The site on this target, a lipocalin-like domain-containing protein from Marinomonas, poses a problem of mixed chemistry. A helical stretch offers greasy phenylalanine, leucine and valine side chains, while the neighboring loops carry glutamates, lysine and arginine. A binder has to cover the oily surface without leaving those charges stranded away from water or a partner.

Target sequence: MNKLIGVGVLSVALSSGVQAAGVDFDGKWVLQDADSTQAKLDEAVENVAKEMNFFIRALARPVLKKQTQICNLWLLGLQEIQFQWQCDDAEADTISVTAKSDLLKVDEEDVEIFGTYQQTNDSVVVILESERGKRTNTWKQVGENELLYTAKLESEKLPTPLTWSLTYKK

Starting minibinder, 76 residues: MVSKEEIFDYLSKKLDMSRIKKVTKMNDEDNDLVFIRYKDENGKYKHYGVAFINGNAALAELEAPYEADGEIIYEK

All structures and changes in binding described here are a computational model's predictions, and none has been measured. Each trial makes one or two substitutions in the incumbent, the best design so far, and is compared with it. The starting design is the first incumbent.

## Trial 1: Positions 60 and 65

The binder changes Ala60 to Phe and Pro65 to Leu. Ala60, on the fourth strand, grazes the target's Ile56 and Leu59, while Pro65, in a loop, rests on the target's Arg132.

Predicted affinity is about the same, and neither substitution is kept. Phe60 packs on the target's Phe55, Ile56 and Leu59, and Leu65 reaches Val63, Leu64, Gln67, Leu153 and Leu158. Elsewhere, binder Glu61 and Tyr66 lose contacts, which may offset the newly covered hydrophobic surface.

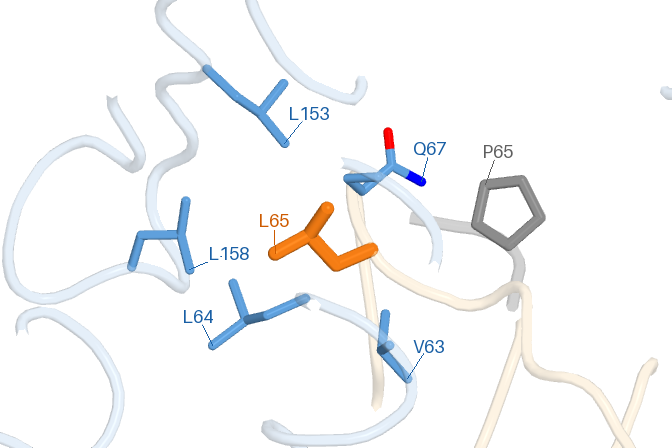
Pro65 to Leu near target Val63, Leu64, Gln67, Leu153 and Leu158, with the old binder laid onto the new pose, the old side chain gray, the new one orange and target residues blue. These views use one predicted model apiece and draw its polar contacts as dashes; the text follows the consensus of the predictions, so the two can differ.

## Trial 2: Positions 45 and 53

Two substitutions fall on the binder's third strand, Tyr45 to Arg and Ile53 to Met. The tyrosine lies against target Glu109, and the isoleucine against target Phe54 and Phe55.

Computed binding goes down, so the incumbent stays. Arg45 packs on Glu109 without forming a salt bridge, and Met53 keeps both phenylalanines and adds the target's Ala58. Longer, more flexible side chains may cost more to hold in place, but either change could be responsible.

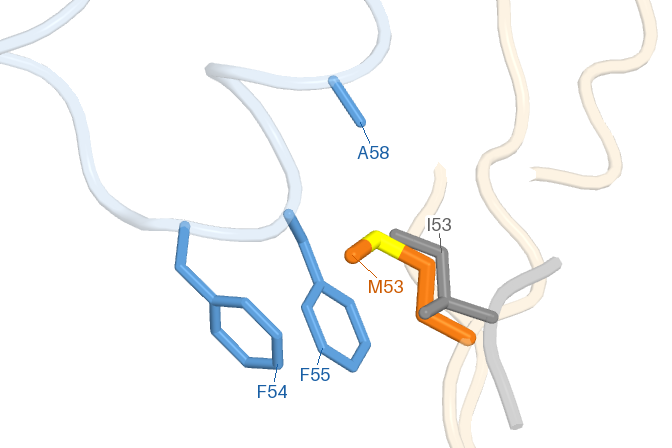
Ile53 to Met, with target Phe54, Phe55 and Ala58.

## Trial 3: Position 33

On the binder's second strand, the substitution is Leu33 to Ser. The leucine sits against Ala58, Leu59 and Pro62 of the target helix.

The change is expected to hurt and is dropped. Ser33 only brushes Ala58 and Leu59, and binder Tyr66 loses touch with target Lys66. A small polar side chain probably leaves this nonpolar patch poorly covered.

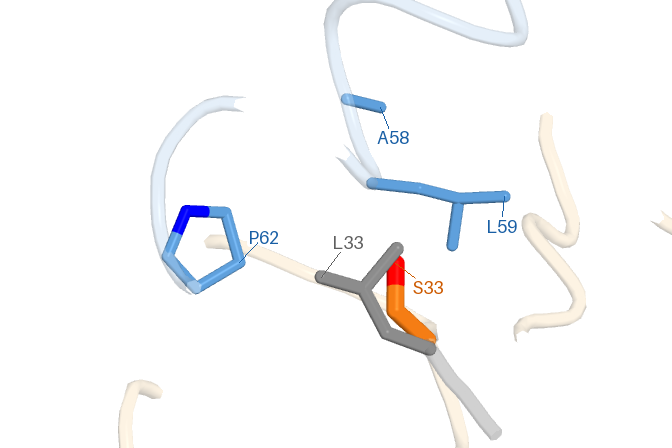
Leu33 to Ser beside target Ala58, Leu59 and Pro62.

## Trial 4: Positions 62 and 66

This trial pairs Leu62 to Lys with Tyr66 to Phe, both in a binder loop. Leu62 just reaches the target's Val63, whereas Tyr66 packs on its Pro62, Val63 and Lys66.

Computed binding holds roughly level, and the incumbent remains. Both new side chains make only glancing contact with Val63. Binder Phe35 and Ala68 pick up target Pro62, perhaps compensating for the packing that the tyrosine supplied.

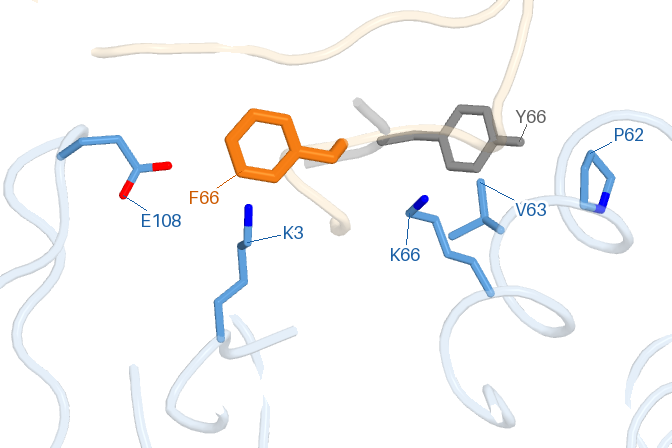
Tyr66 to Phe, with target residues including Pro62, Val63 and Lys66.

## Trial 5: Position 45

Here the sole substitution is Tyr45 to Gln, where the binder's ring leans on target Glu109.

Predicted affinity hardly moves, so tyrosine stays. Gln45 packs on the same glutamate, suggesting that this polar part of the interface does not need an aromatic ring.

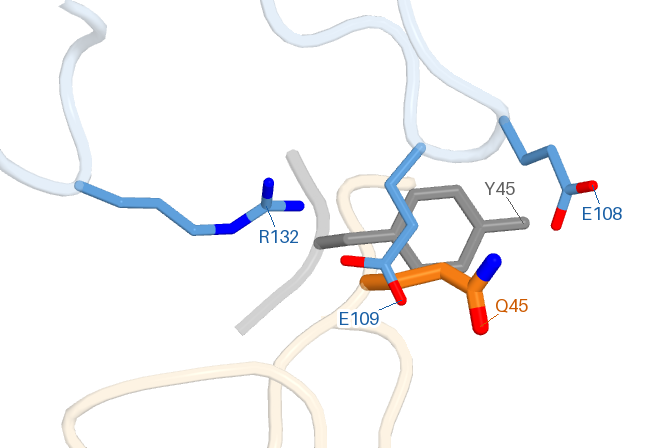
Tyr45 to Gln near target Glu108, Glu109 and Arg132.

## Trial 6: Position 35

The binder's second strand takes Phe35 to Met. The phenylalanine packs against target Leu59.

This is predicted to weaken binding and is set aside. Met35 contacts the target's Val63 instead of Leu59. Both side chains are hydrophobic, so the likely difference is shape: a broad, rigid ring may cover Leu59 better than a flexible chain can.

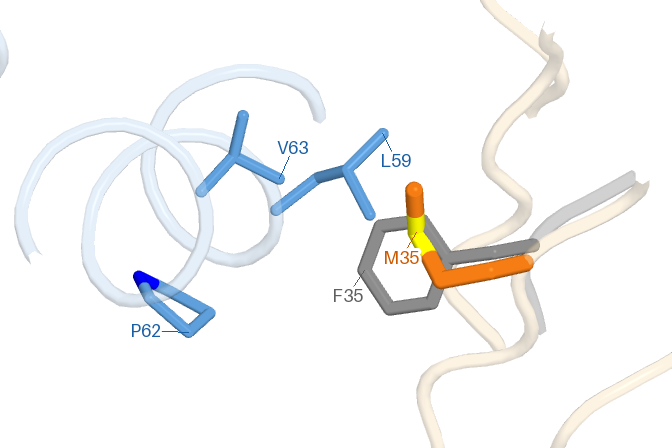
Phe35 to Met, with target Leu59, Pro62 and Val63.

## Trial 7: Position 44

Next comes Lys44 to Tyr, on the binder's third strand. The lysine forms a salt bridge with Glu131 in a target loop.

Predicted affinity falls, and the incumbent keeps its lysine. Tyr44 finds no lasting contact with the target. The simplest reading is that the charge pair contributes and a neutral ring offers nothing in its place.

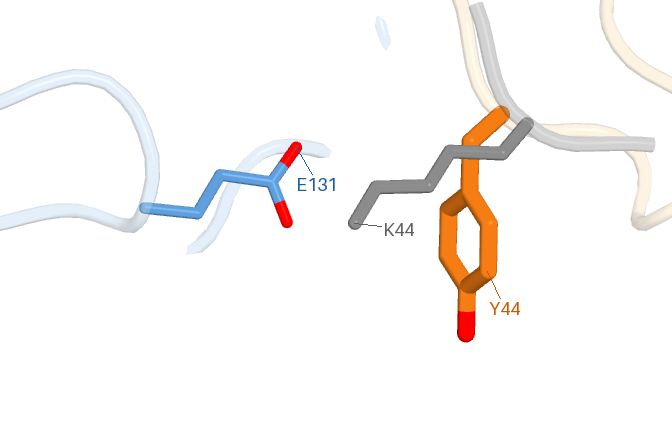
Lys44 to Tyr and the target's Glu131.

## Trial 8: Positions 45 and 66

The binder receives Tyr45 to Asn and Tyr66 to Trp. The first tyrosine touches target Glu109, and the second touches target Pro62, Val63 and Lys66.

There is little net change in computed binding, and the pair is not adopted. Asn45 scarcely reaches Glu109, while Trp66 lies on the target's Leu59, Ala60 and Val63. Salt bridges appear from binder Glu29 to target Lys65 and from binder Arg37 to target Glu108, but the one from Lys44 to Glu131 disappears. Gains and losses plausibly cancel.

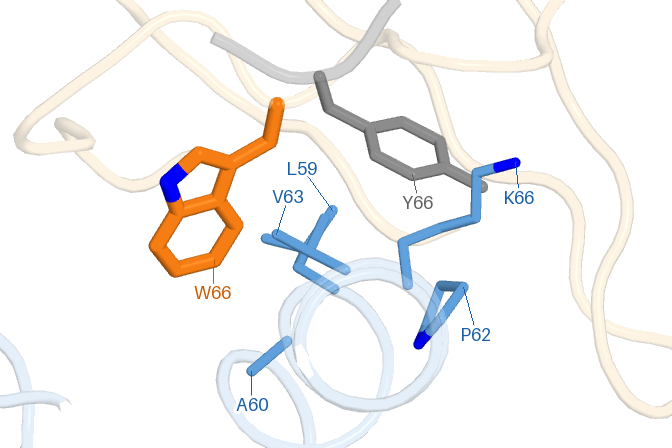
Tyr66 to Trp among target Leu59, Ala60, Pro62, Val63 and Lys66.

## Trial 9: Position 57

On the fourth strand, the substitution is Ala57 to Lys. This binder alanine is in marginal contact with target Phe55.

Predicted affinity rises, and the Lys57 design becomes the incumbent. The lysine also only skims Phe55, and no other contact changes, so the contacts do not explain the gain.

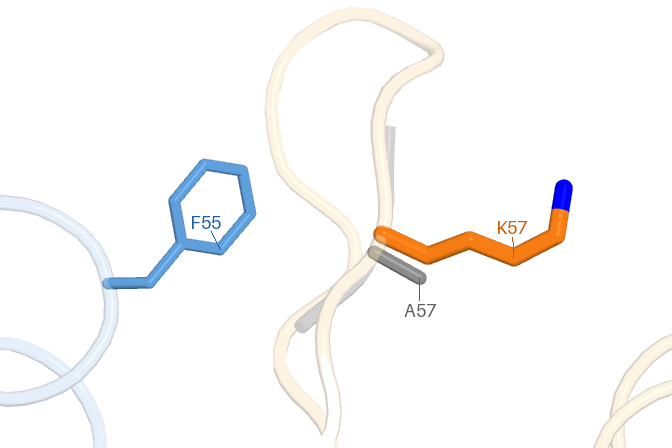
Ala57 to Lys next to target Phe55.

## Trial 10: Positions 53 and 67

Ile53 to Val is combined with Glu67 to Asn. The binder's isoleucine packs on target Phe54 and Phe55, while its loop glutamate has no consistent partner on the target.

Together they are expected to hurt, and both are discarded. Val53 still meets both rings, and Asn67 grazes target Lys66. Valine may fill the space less completely, though the loss of a negative charge could also matter.

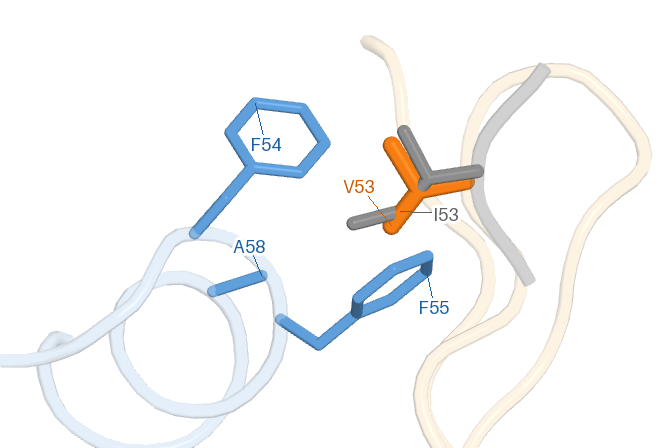
Ile53 to Val, with target Phe54, Phe55 and Ala58.

## Trial 11: Positions 34 and 56

The substitutions are Val34 to Leu on the binder's second strand and Asn56 to Val on its fourth. Val34 lightly touches target Leu59, and Asn56 rests against target Phe55.

Predicted affinity is lower, leaving the incumbent in place. Each new residue makes much the same contact as the old one, so the interface shows no clear cause. Valine is greasier than asparagine, but that brings no new partner here.

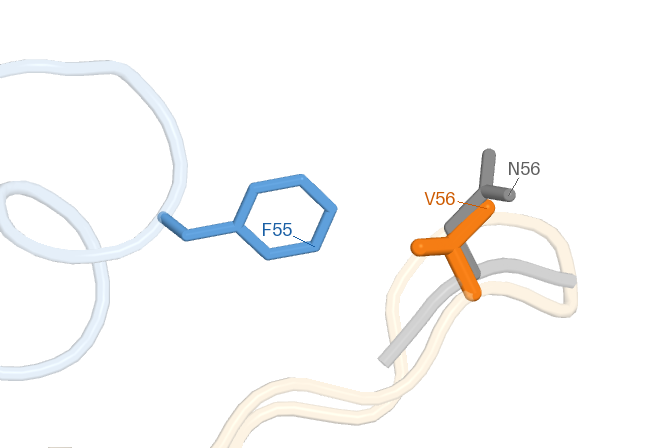
Asn56 to Val beside target Phe55.

## Trial 12: Position 56

The same binder position changes on its own, Asn56 to Lys, at the contact with target Phe55.

Computed binding is essentially unchanged, and asparagine is retained. Lys56 also packs on Phe55, while binder Arg37 loses its packing on target Glu109. The position seems able to hold quite different polar side chains.

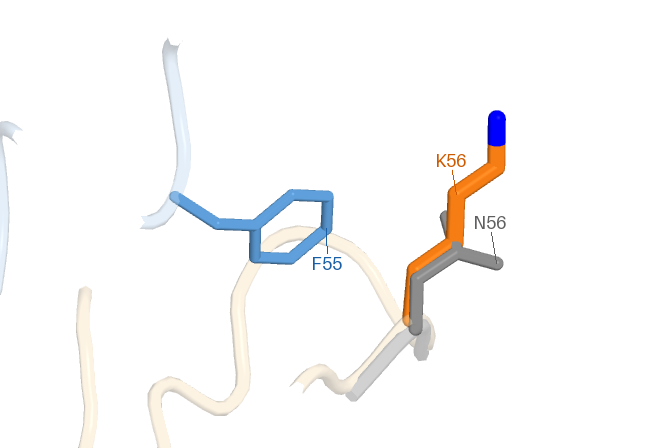
Asn56 to Lys beside target Phe55.

## Trial 13: Positions 53 and 63

This trial joins Ile53 to Pro with Glu63 to Phe. The binder's Ile53 covers target Phe54 and Phe55, and its loop residue Glu63 lies against target Lys157.

The pair is predicted to strengthen binding, and both substitutions enter the incumbent. Pro53 has no stable target contact, and binder Ala58 loses Phe55. Phe63, however, settles among the target's Val63, Leu64, Gln67, Leu153, Ser155, Lys157 and Leu158, largely the pocket that Leu65 reached in trial 1. Burying a ring in this mostly nonpolar hollow could outweigh the lost packing, although this trial alone cannot separate the two effects.

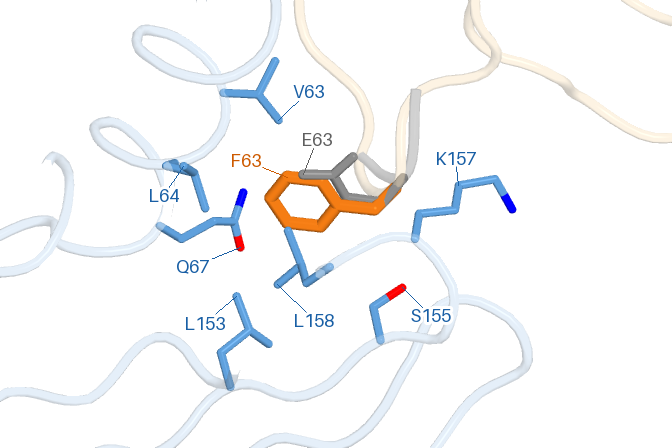
Glu63 to Phe among target Val63, Leu64, Gln67, Leu153, Ser155, Lys157 and Leu158.

## Trial 14: Position 63

The binder now undergoes Phe63 to Leu, at the ring seated between the target helix and Leu153, Lys157 and Leu158.

Computed binding goes down sharply, so phenylalanine stays. Leu63 makes no steady contact, the pose shifts, and binder Leu33 comes off target Ala58. Hydrophobicity alone appears insufficient: from this position, filling the pocket probably takes the reach and flat shape of the ring.

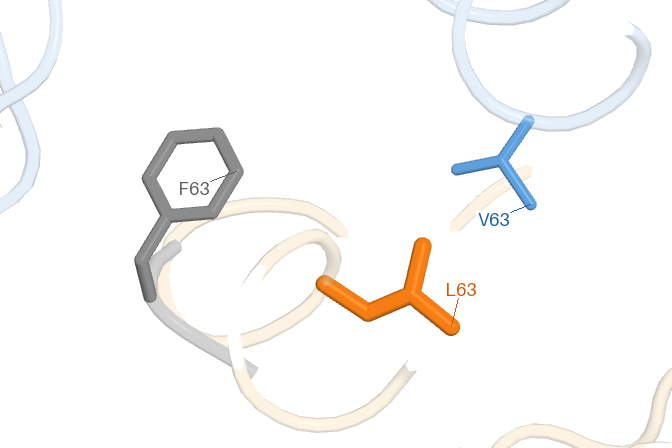
Phe63 to Leu near target Val63, with the old binder laid onto the new pose.

## Trial 15: Position 33

The substitution is Leu33 to Val. In the incumbent, this binder leucine packs on target Ala58 and Leu59.

Predicted affinity is far lower, and the change is rejected. Val33 touches the target's Leu59 and Pro62 but not Ala58, and binder Asn31, Phe35 and Leu62 find new contacts along the helix. Taken with the serine result, this suggests that leucine's length matters, since a shorter side chain does worse whether polar or greasy.

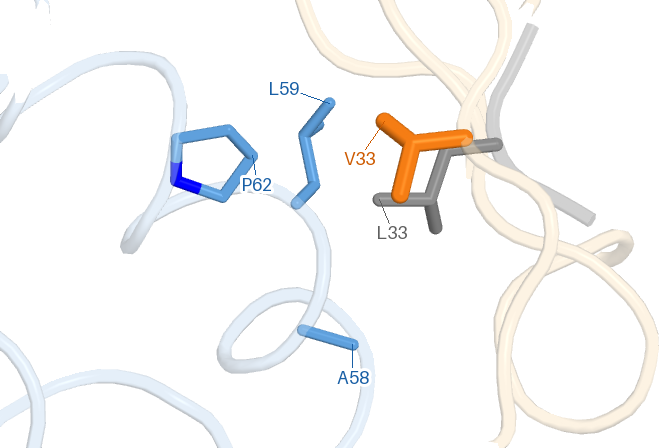
Leu33 to Val, with target Ala58, Leu59 and Pro62.

## Trial 16: Position 25

On the binder's first strand, the trial makes Lys25 to Leu. The lysine has no regular contact with the target.

The substitution is predicted to weaken binding and is not carried forward. Leu25 makes no steady contact either, yet binder His47, Leu62 and Tyr66 lose their packing on target Glu109, Val63 and Lys66, respectively. The effect is presumably indirect, perhaps through the binder's shape or overall charge.

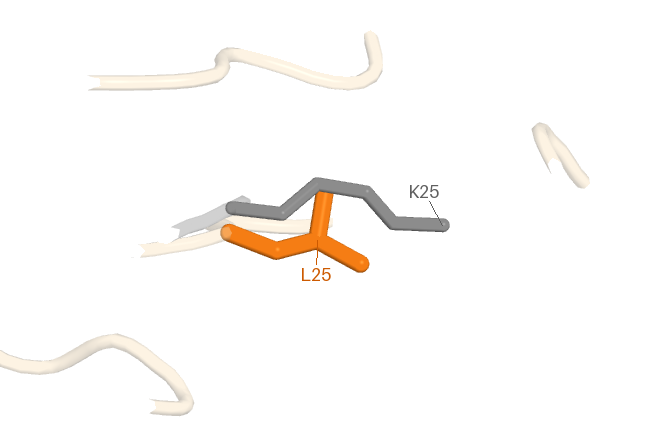
Lys25 to Leu, with no target residue close enough to be drawn.

## Trial 17: Position 53

Pro53 to Ile returns the starting residue to the binder's third strand, where proline makes no sustained target contact.

Predicted affinity is higher, and this design becomes the incumbent. Ile53 again packs on target Phe54 and Phe55, and binder Ala58 regains Phe55. Isoleucine probably both fits the rings and suits a strand better than proline, which lacks a backbone amide hydrogen. The result also indicates that Phe63 drove the gain in trial 13, despite the proline.

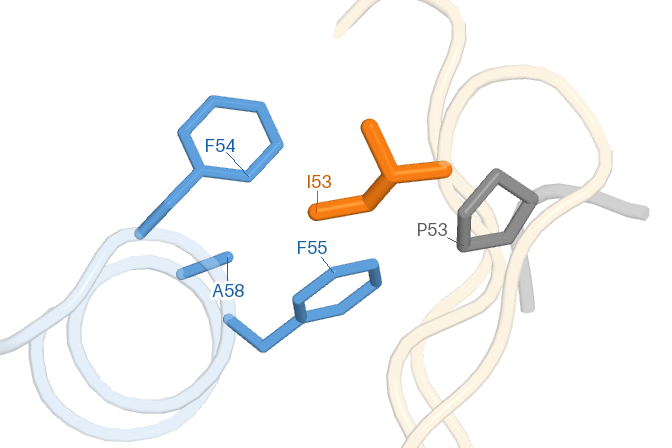
Pro53 to Ile, with target Phe54, Phe55 and Ala58.

## What this target wants

The best design overall is the one from trial 17, which differs from the start by Ala57 to Lys and Glu63 to Phe. Its predicted affinity is far higher than the starting design's, and its interface is modelled with confidence.

Final sequence: MVSKEEIFDYLSKKLDMSRIKKVTKMNDEDNDLVFIRYKDENGKYKHYGVAFINGNKALAELFAPYEADGEIIYEK

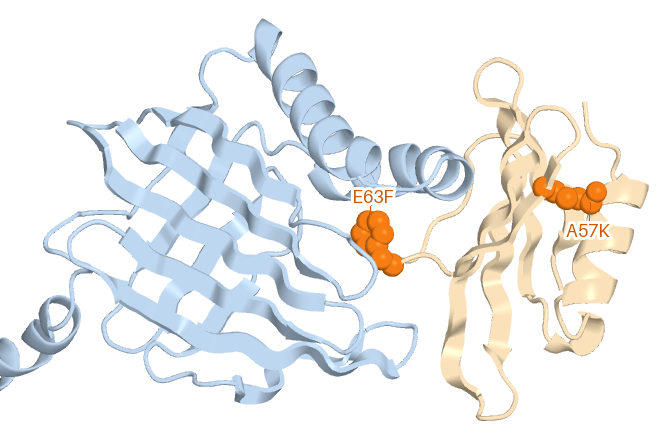
The whole final complex, with the target pale blue, the binder pale orange and the side chains that differ from the start as orange spheres.

The predictions favor closely fitted hydrophobic side chains along the target helix. Binder position 63 does best with phenylalanine, filling the pocket lined by target Val63, Leu64, Leu153 and Leu158. Binder Leu33 covers target Ala58 and Leu59, Phe35 adds a ring against Leu59, and Ile53 meets Phe54 and Phe55. The evidence for isoleucine is clearest against proline, since methionine and valine appear only in paired substitutions.

At the charged loops, the predictions favor keeping binder Lys44 opposite target Glu131. Binder Arg37 and His47 hold target Glu109 with a salt bridge and a hydrogen bond, though neither is varied here. Position 45 tolerates glutamine and position 56 lysine, and position 66 accepts other aromatic rings in the pairs tried. Lysine is preferred over alanine at 57 and over leucine at 25, for reasons that direct contacts do not reveal.

The changes to avoid, by these predictions, are shortening Leu33, swapping the rings at 35 or 63 for the nonaromatic side chains tried, putting proline at 53 and giving up the charge pair at 44. Added grease or extra contacts alone do not reliably raise computed binding on this surface, where size and shape appear to count as much as hydrophobicity.